# Mutating a nanobody against the Rieske domain of nvd

An isoleucine on a helix of the target stood out at this site, with side chains from all three CDR loops of the starting nanobody gathered around it. The target was the Rieske domain of cholesterol 7-desaturase nvd from Hemicentrotus pulcherrimus.

Target sequence: IPLVASQDLVKGDVKYISAVGNEFAVYRGEDGEAYAVDAYCPHLGANMAIGGMVKGNCLTCPFHGWVFEGKEGKCVDIPYQEKGKSVPAQAKVKSWSVIEQNGFVLV

Starting nanobody: QLQLVESGGGLVQAGGSMRLSCAASGTSNIVLMGWHRQAPGKQRELVAKIYRSMTYYDDSVKGRFTISRDNTKNTVYLQMNSLKVEDTAVYYCAAVSEDNLSPTYWGQGTQVTVSS

Computed backbone of the complex, before any changes:
Amino acid sequence: IPLVASQDLVKGDVKYISAVGNEFAVYRGEDGEAYAVDAYCPHLGANMAIGGMVKGNCLTCPFHGWVFEGKEGKCVDIPYQEKGKSVPAQAKVKSWSVIEQNGFVLV
Amino acid sequence: QLQLVESGGGLVQAGGSMRLSCAASGTSNIVLMGWHRQAPGKQRELVAKIYRSMTYYDDSVKGRFTISRDNTKNTVYLQMNSLKVEDTAVYYCAAVSEDNLSPTYWGQGTQVTVSS
């Protein structure tokens, strides 16, 4: 299913896409790869596609800065938590397998 | 449904300052505004965005550029200080409407040229 045209998703960009009953945050990481995760942060439901920021290949939540990597949707950092402490197991956002083909980002 | 009009671009010497403005017109509430730029021969890049009171800046402009918004006028500003030649680009205003979060609305762009 096409989510966005490749030329419309520049490095560091995040777009909100609502399609087929799903709400996507579609972004291009600093590695140049496209990623798609659920738009809403599992912590408090913030819309990461609108207020979120790309950091490396990860997407941050705008309210509390939780950082999710885009391959599996795992929370990899909670910036107000001491380094080395584990993140909660439920700190995960649904991630989608993405391919880029024929000028489109597809799931 | 939204129209965006940029102003304030032009020629400036390195080390100088410039302020860009982008006025939005239409009936929609705007949830996100920002600035992108495209230098010659490069892809467009995000410069800054503002969502409520939260701001984002590309690392190349942090400490030099400040984004701000006047909600009573639906206007976003980009104050650019300590300008460098590499800041030369066409600057585009971008906005997302609360009514439909998917499309991004773009202005026509305003040229900023920084000479040494």

Every outcome was a prediction scored on a modelled structure, and nothing was measured. Numbering runs sequentially along each chain, not by an antibody scheme, and residues belong to the nanobody unless marked as the target's.

## Candidate 1

Phenylalanine in place of Tyr56, in CDR2, gave a poorer predicted binder. Tyrosine had rested against target Met53, and the variant could not be placed reliably. Only the hydroxyl had been removed, which suggested a use for a polar group on this ring.

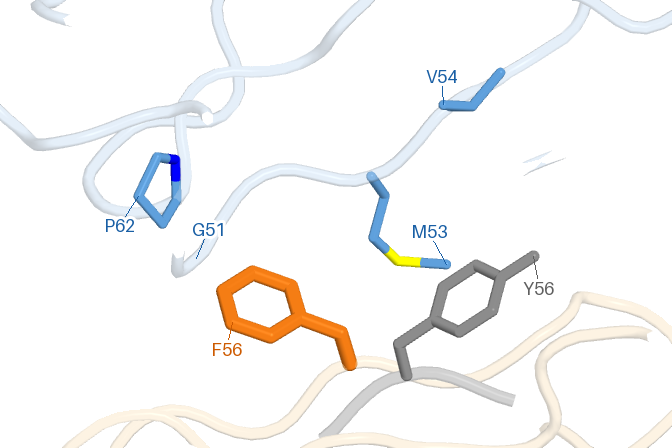
Phenylalanine (orange) in place of Tyr56 (gray), with target Met53, Val54 and Pro62 (blue). Only one of the repeated predictions is pictured each time, with dashes for its possible hydrogen bonds; the text follows the consensus of the predictions, so the two can differ.

## Candidate 2

With leucine in place of Tyr56 and aspartate in place of CDR3's Ser102, the design underperformed in silico. The original residues had touched target Met53 and hydrogen-bonded to the backbone of target Tyr16, respectively. No dependable pose emerged, and neither mutation could be blamed alone.

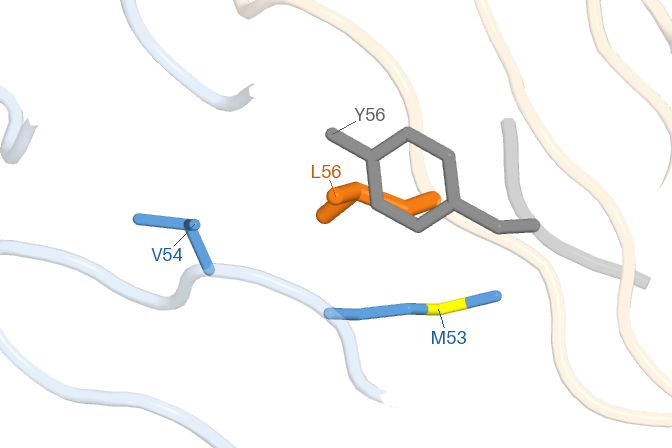
Leucine in place of Tyr56, with target Met53 and Val54.

## Candidate 3

Tryptophan in place of Tyr56 and valine in place of Ser102 improved the modelled interface. The larger ring reached target Gly12 as well as Met53, which the nanobody's Lys49 now also touched. Valine traded the hydrogen bond for packing against target Tyr16. Broader packing plausibly helped, and both mutations were carried forward.

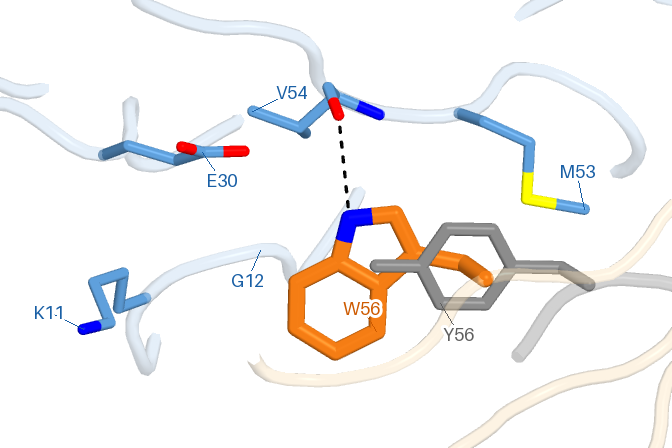
Tryptophan in place of Tyr56, with target Gly12, Met53 and Val54.

## Candidate 4

Valine in place of Trp56 and aspartate in place of CDR3's Thr104 were far inferior by the score. Valine was probably too short to span target Gly12 and Met53. Aspartate might have suited threonine's hydrogen-bond partner, target Lys15, but the model was too uncertain to show any pairing.

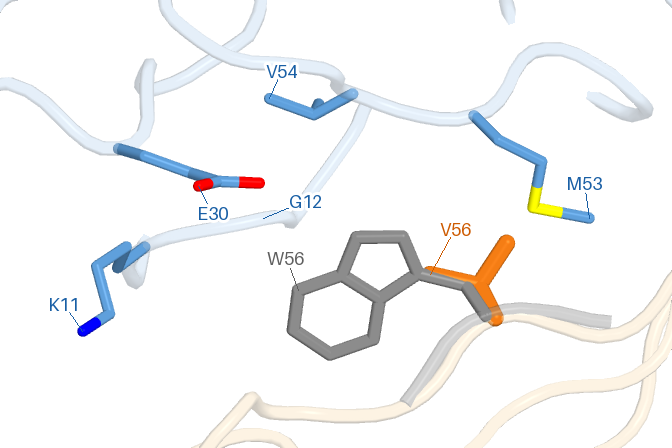
Valine in place of Trp56, overlaid on the earlier pose, with target Gly12 and Met53.

## Candidate 5

Serine in place of Val102, with asparagine in place of Pro103, outperformed the best design so far in silico. Serine restored the hydrogen bond to the backbone of target Tyr16. Position 103 made no lasting contact before or after, so any contribution may have come through loop flexibility. Both mutations were kept.

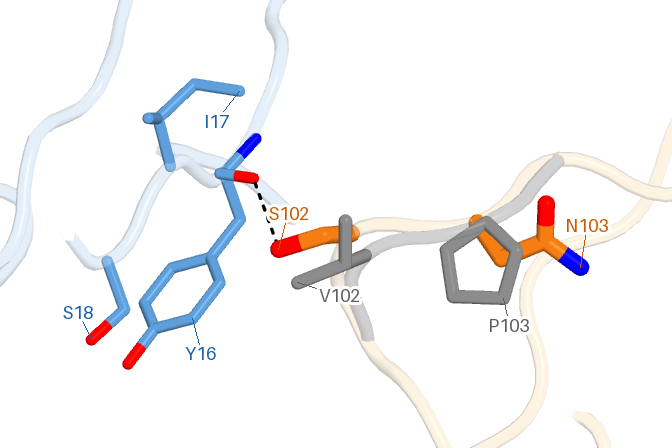
Serine and asparagine in place of Val102 and Pro103, with target Tyr16, Ile17 and Ser18.

## Candidate 6

Lysine in place of Arg52, in CDR2, left predicted binding essentially unchanged. Arginine had only grazed target Phe63 and lysine found no consistent partner, so little seemed to depend on that contact. Arginine stayed.

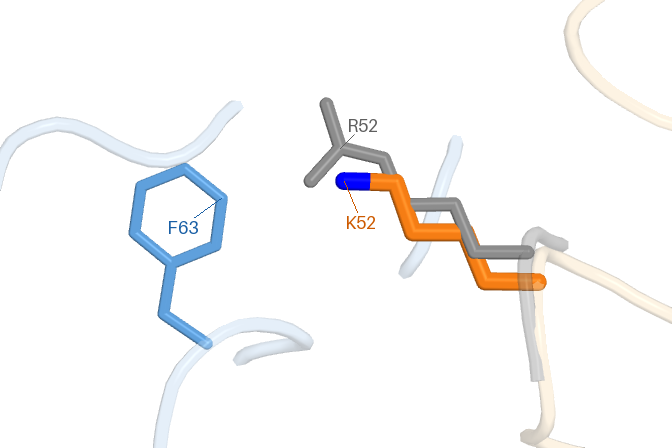
Lysine in place of Arg52, with target Phe63.

## Candidate 7

Tryptophan in place of Leu101 and glutamine in place of Ser102, both in CDR3, were expected to reduce affinity. Tryptophan kept leucine's contacts with target Tyr16 and Ile50 and added target Asn47. Glutamine lay against target Tyr16 without serine's hydrogen bond, a loss that may have outweighed the extra packing.

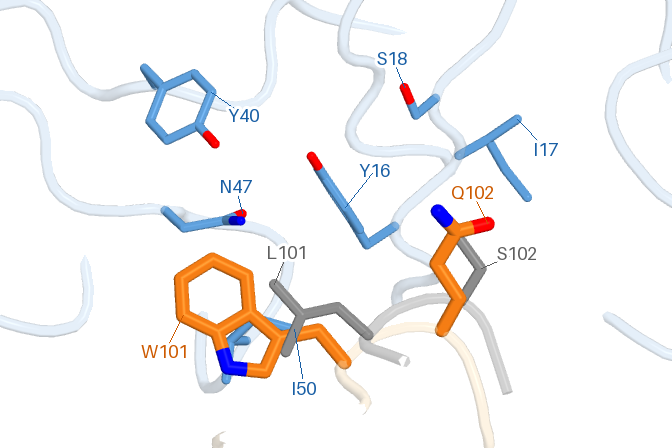
Tryptophan and glutamine in place of Leu101 and Ser102, with target Tyr16, Asn47 and Ile50.

## Candidate 8

The modelled interface deteriorated with isoleucine in place of Trp56. In the best design so far, tryptophan covered target Gly12 and Met53 and hydrogen-bonded to the backbone of target Val54. Isoleucine, smaller and lacking a side-chain donor, met target Met53 and Pro62 in a shifted pose. Val31 also left target Ile50, suggesting that tryptophan helped orient the whole nanobody.

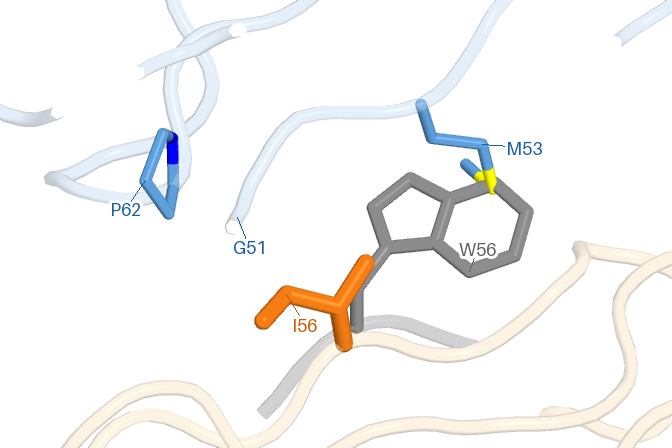
Isoleucine in place of Trp56, the old binder overlaid on the new pose, with target Met53 and Pro62.

## Candidate 9

Methionine in place of CDR2's Tyr51 and isoleucine in place of Leu101 made a far poorer predicted binder. Tyrosine had covered target Ile50, Gly51 and Pro62, and leucine target Tyr16 and Ile50. Packing around target Ile50 may have been upset, though no credible pose was found.

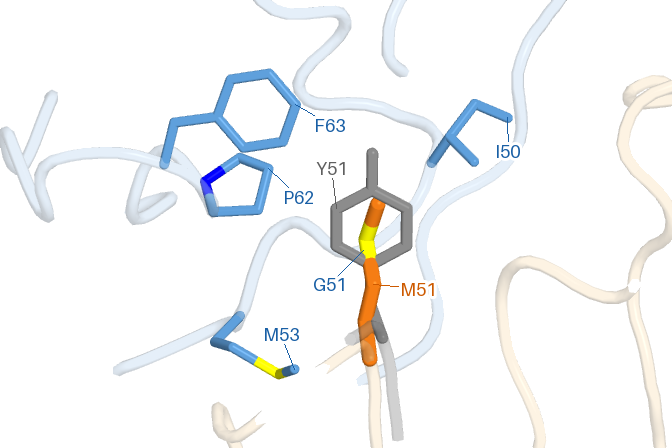
Methionine in place of Tyr51, with target Ile50, Gly51 and Pro62.

## Candidate 10

Proline in place of Leu101 came out about level by the score. Its compact nonpolar ring still met target Tyr16 and Ile50, and Lys49 gained a hydrogen bond to the backbone of target Gly12 without evident benefit. Leucine was retained.

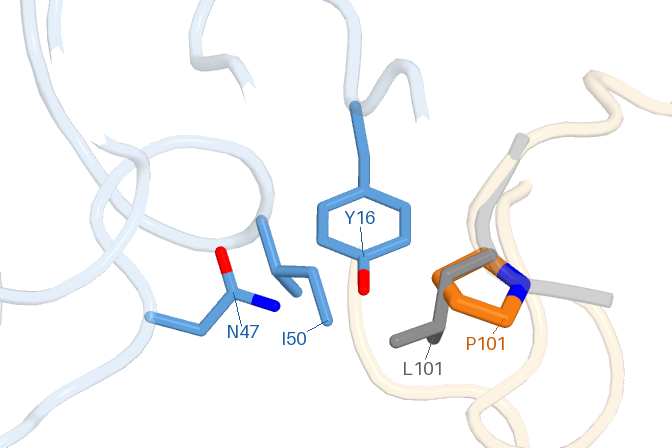
Proline in place of Leu101, with target Tyr16, Asn47 and Ile50.

## Candidate 11

Methionine in place of Tyr51, this time alone, greatly underperformed in silico. It touched target Ile50, Gly51 and Pro62 just as tyrosine had, so the contacts did not explain the drop. A flat, rigid ring may fit that surface better than a flexible chain.

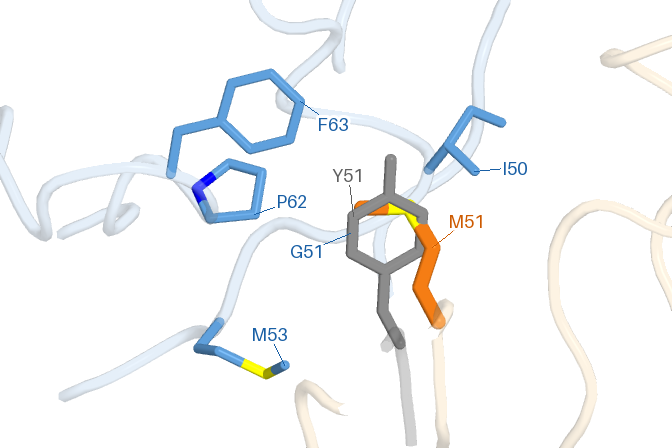
Methionine in place of Tyr51, with target Ile50, Gly51 and Pro62.

## Candidate 12

Phenylalanine in place of Leu32, in CDR1, was inferior by the score. The ring settled against target Ile50, which leucine had only brushed. That fuller contact left the decline unexplained, although the added bulk might have crowded neighbouring side chains.

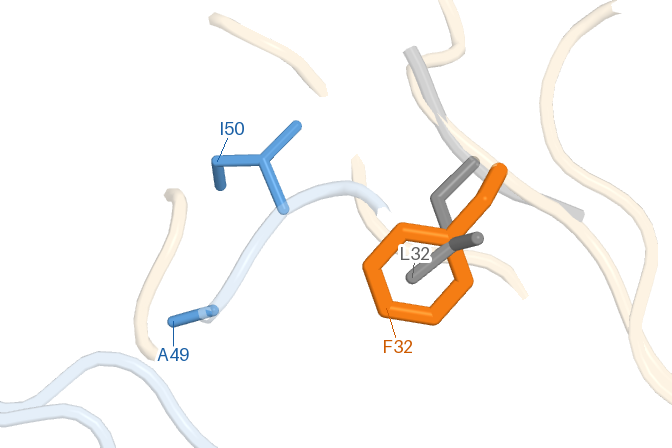
Phenylalanine in place of Leu32, with target Ala49 and Ile50.

## Candidate 13

Valine in place of Tyr51 was expected to reduce affinity. The short side chain kept target Gly51 but lost target Ile50 and Pro62. This again suggested a preference for the ring, though it did not explain why methionine had fared worse.

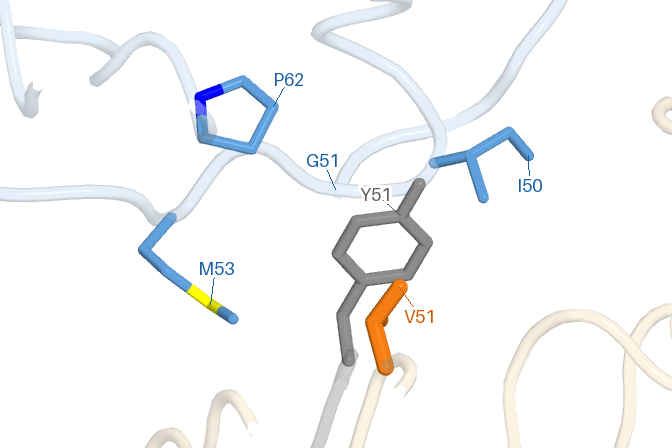
Valine in place of Tyr51, with target Ile50, Gly51 and Pro62.

## Candidate 14

With tryptophan in place of Lys49 and phenylalanine in place of Met54, both in CDR2, the modelled interface deteriorated sharply. Lysine had hydrogen-bonded to the backbone of target Gly52 and lain along target Met53, while methionine touched target Pro62. The bulky rings may not have fitted, but the variant's placement was too uncertain to tell.

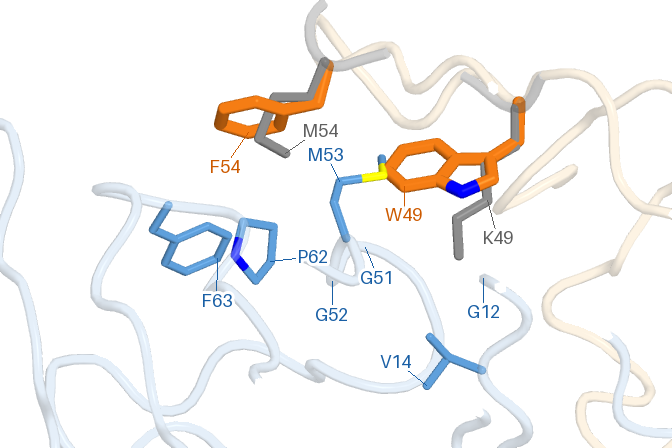
Tryptophan and phenylalanine in place of Lys49 and Met54, overlaid on the earlier pose, with target Gly52, Met53 and Pro62.

## Candidate 15

Leucine in place of Met54 produced a better predicted binder and was carried forward. Both residues sat against target Pro62, so the contacts alone gave no reason. Leucine, branched and less flexible, may have fitted the proline ring more snugly.

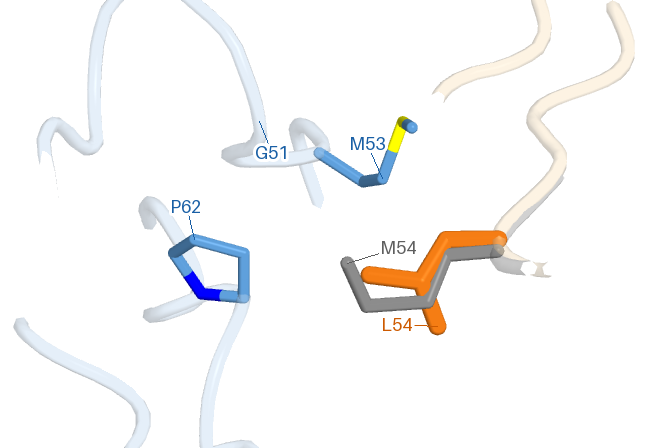
Leucine in place of Met54, with target Gly51, Met53 and Pro62.

## Candidate 16

Arginine in place of both Trp56 and Thr104 proved far inferior by the score. In a shifted pose, Arg56 kept target Met53, lost target Gly12, and bonded to the target backbone at Pro62 instead of Val54. Arg104 gained a salt bridge to target Asp13 and a hydrogen bond to the backbone of target Val14, but put positive charge beside target Lys15, threonine's former partner. Repulsion, the missing ring or both could have been responsible.

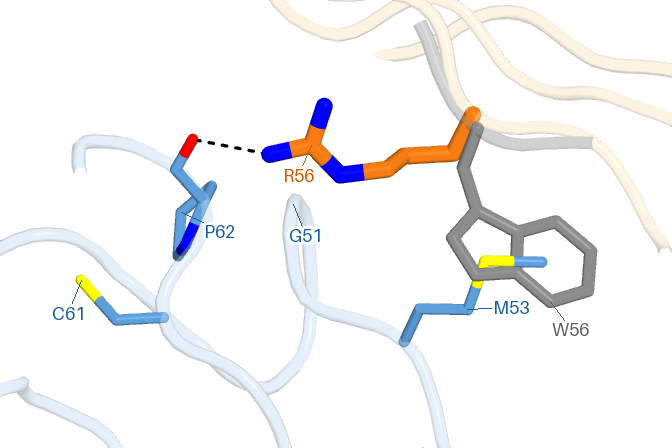
Arginine in place of Trp56, the old binder overlaid on the new pose, with target Met53 and Pro62.

## Candidate 17

Phenylalanine in place of Leu54 and serine in place of CDR2's Asp58 were expected to reduce affinity greatly. Phenylalanine met target Phe63 rather than Pro62, and serine gave up a salt bridge to target Lys11. The nanobody shifted, drawing Leu46 and Trp56 off target Gly12. Either mutation might have caused this.

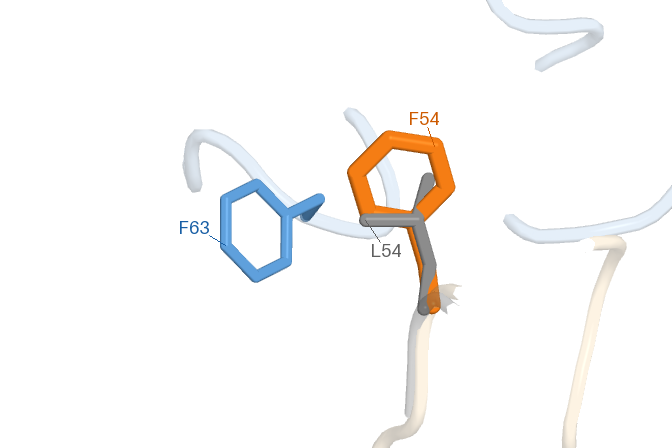
Phenylalanine in place of Leu54, the old binder overlaid on the new pose, with target Phe63.

## Candidate 18

Glycine in place of both Leu54 and Ser102 yielded a much poorer predicted binder, with no trustworthy pose. The residues that had engaged target Pro62 and the backbone of target Tyr16 lost their side chains, and both loops probably became looser.

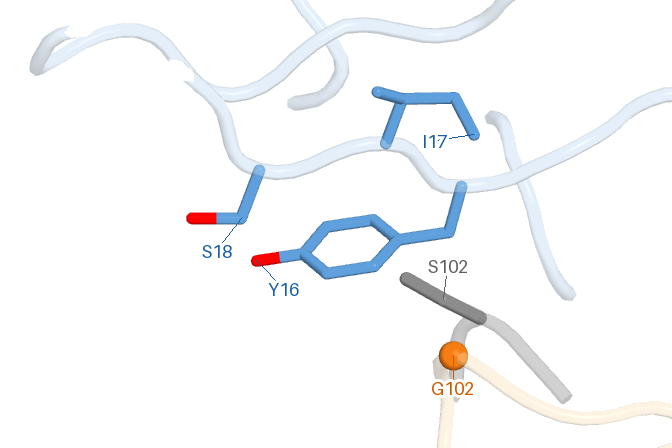
Glycine in place of Ser102, overlaid on the earlier pose, with target Tyr16, Ile17 and Ser18.

## What the predictions favored

Candidate 15 was the best overall and a far better predicted binder than the start. It carried tryptophan in place of Tyr56, asparagine in place of Pro103 and leucine in place of Met54, and its interface was modelled with confidence.

Final sequence: QLQLVESGGGLVQAGGSMRLSCAASGTSNIVLMGWHRQAPGKQRELVAKIYRSLTWYDDSVKGRFTISRDNTKNTVYLQMNSLKVEDTAVYYCAAVSEDNLSNTYWGQGTQVTVSS

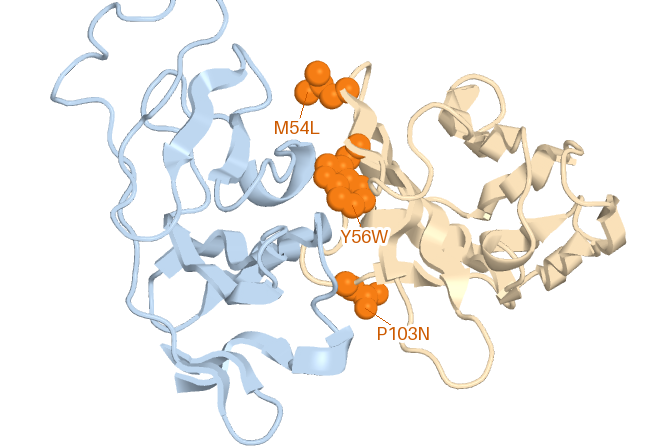
The final complex, with the target pale blue, the nanobody pale orange and the mutated side chains as orange spheres.

In CDR2, the predictions favored aromatic rings at two positions: Tyr51 across target Ile50, Gly51 and Pro62, and Trp56 over target Gly12 and Met53, with a hydrogen bond to the backbone of target Val54. Between them, a medium-sized nonpolar residue, Leu54, suited target Pro62. In CDR3, position 101 accepted leucine or proline against target Tyr16 and Ile50.

The favored polar contacts joined Ser102 to the backbone of target Tyr16, Thr104 to target Lys15 and Asp58 to target Lys11, although none was tested alone. The predictions argued against non-aromatic residues at 51 or 56 and phenylalanine at 32 or 56. Less certainly, because the mutations came in pairs, they disfavored bulky rings at 49, 54 or 101, charge at 104 and glycine at 54 or 102.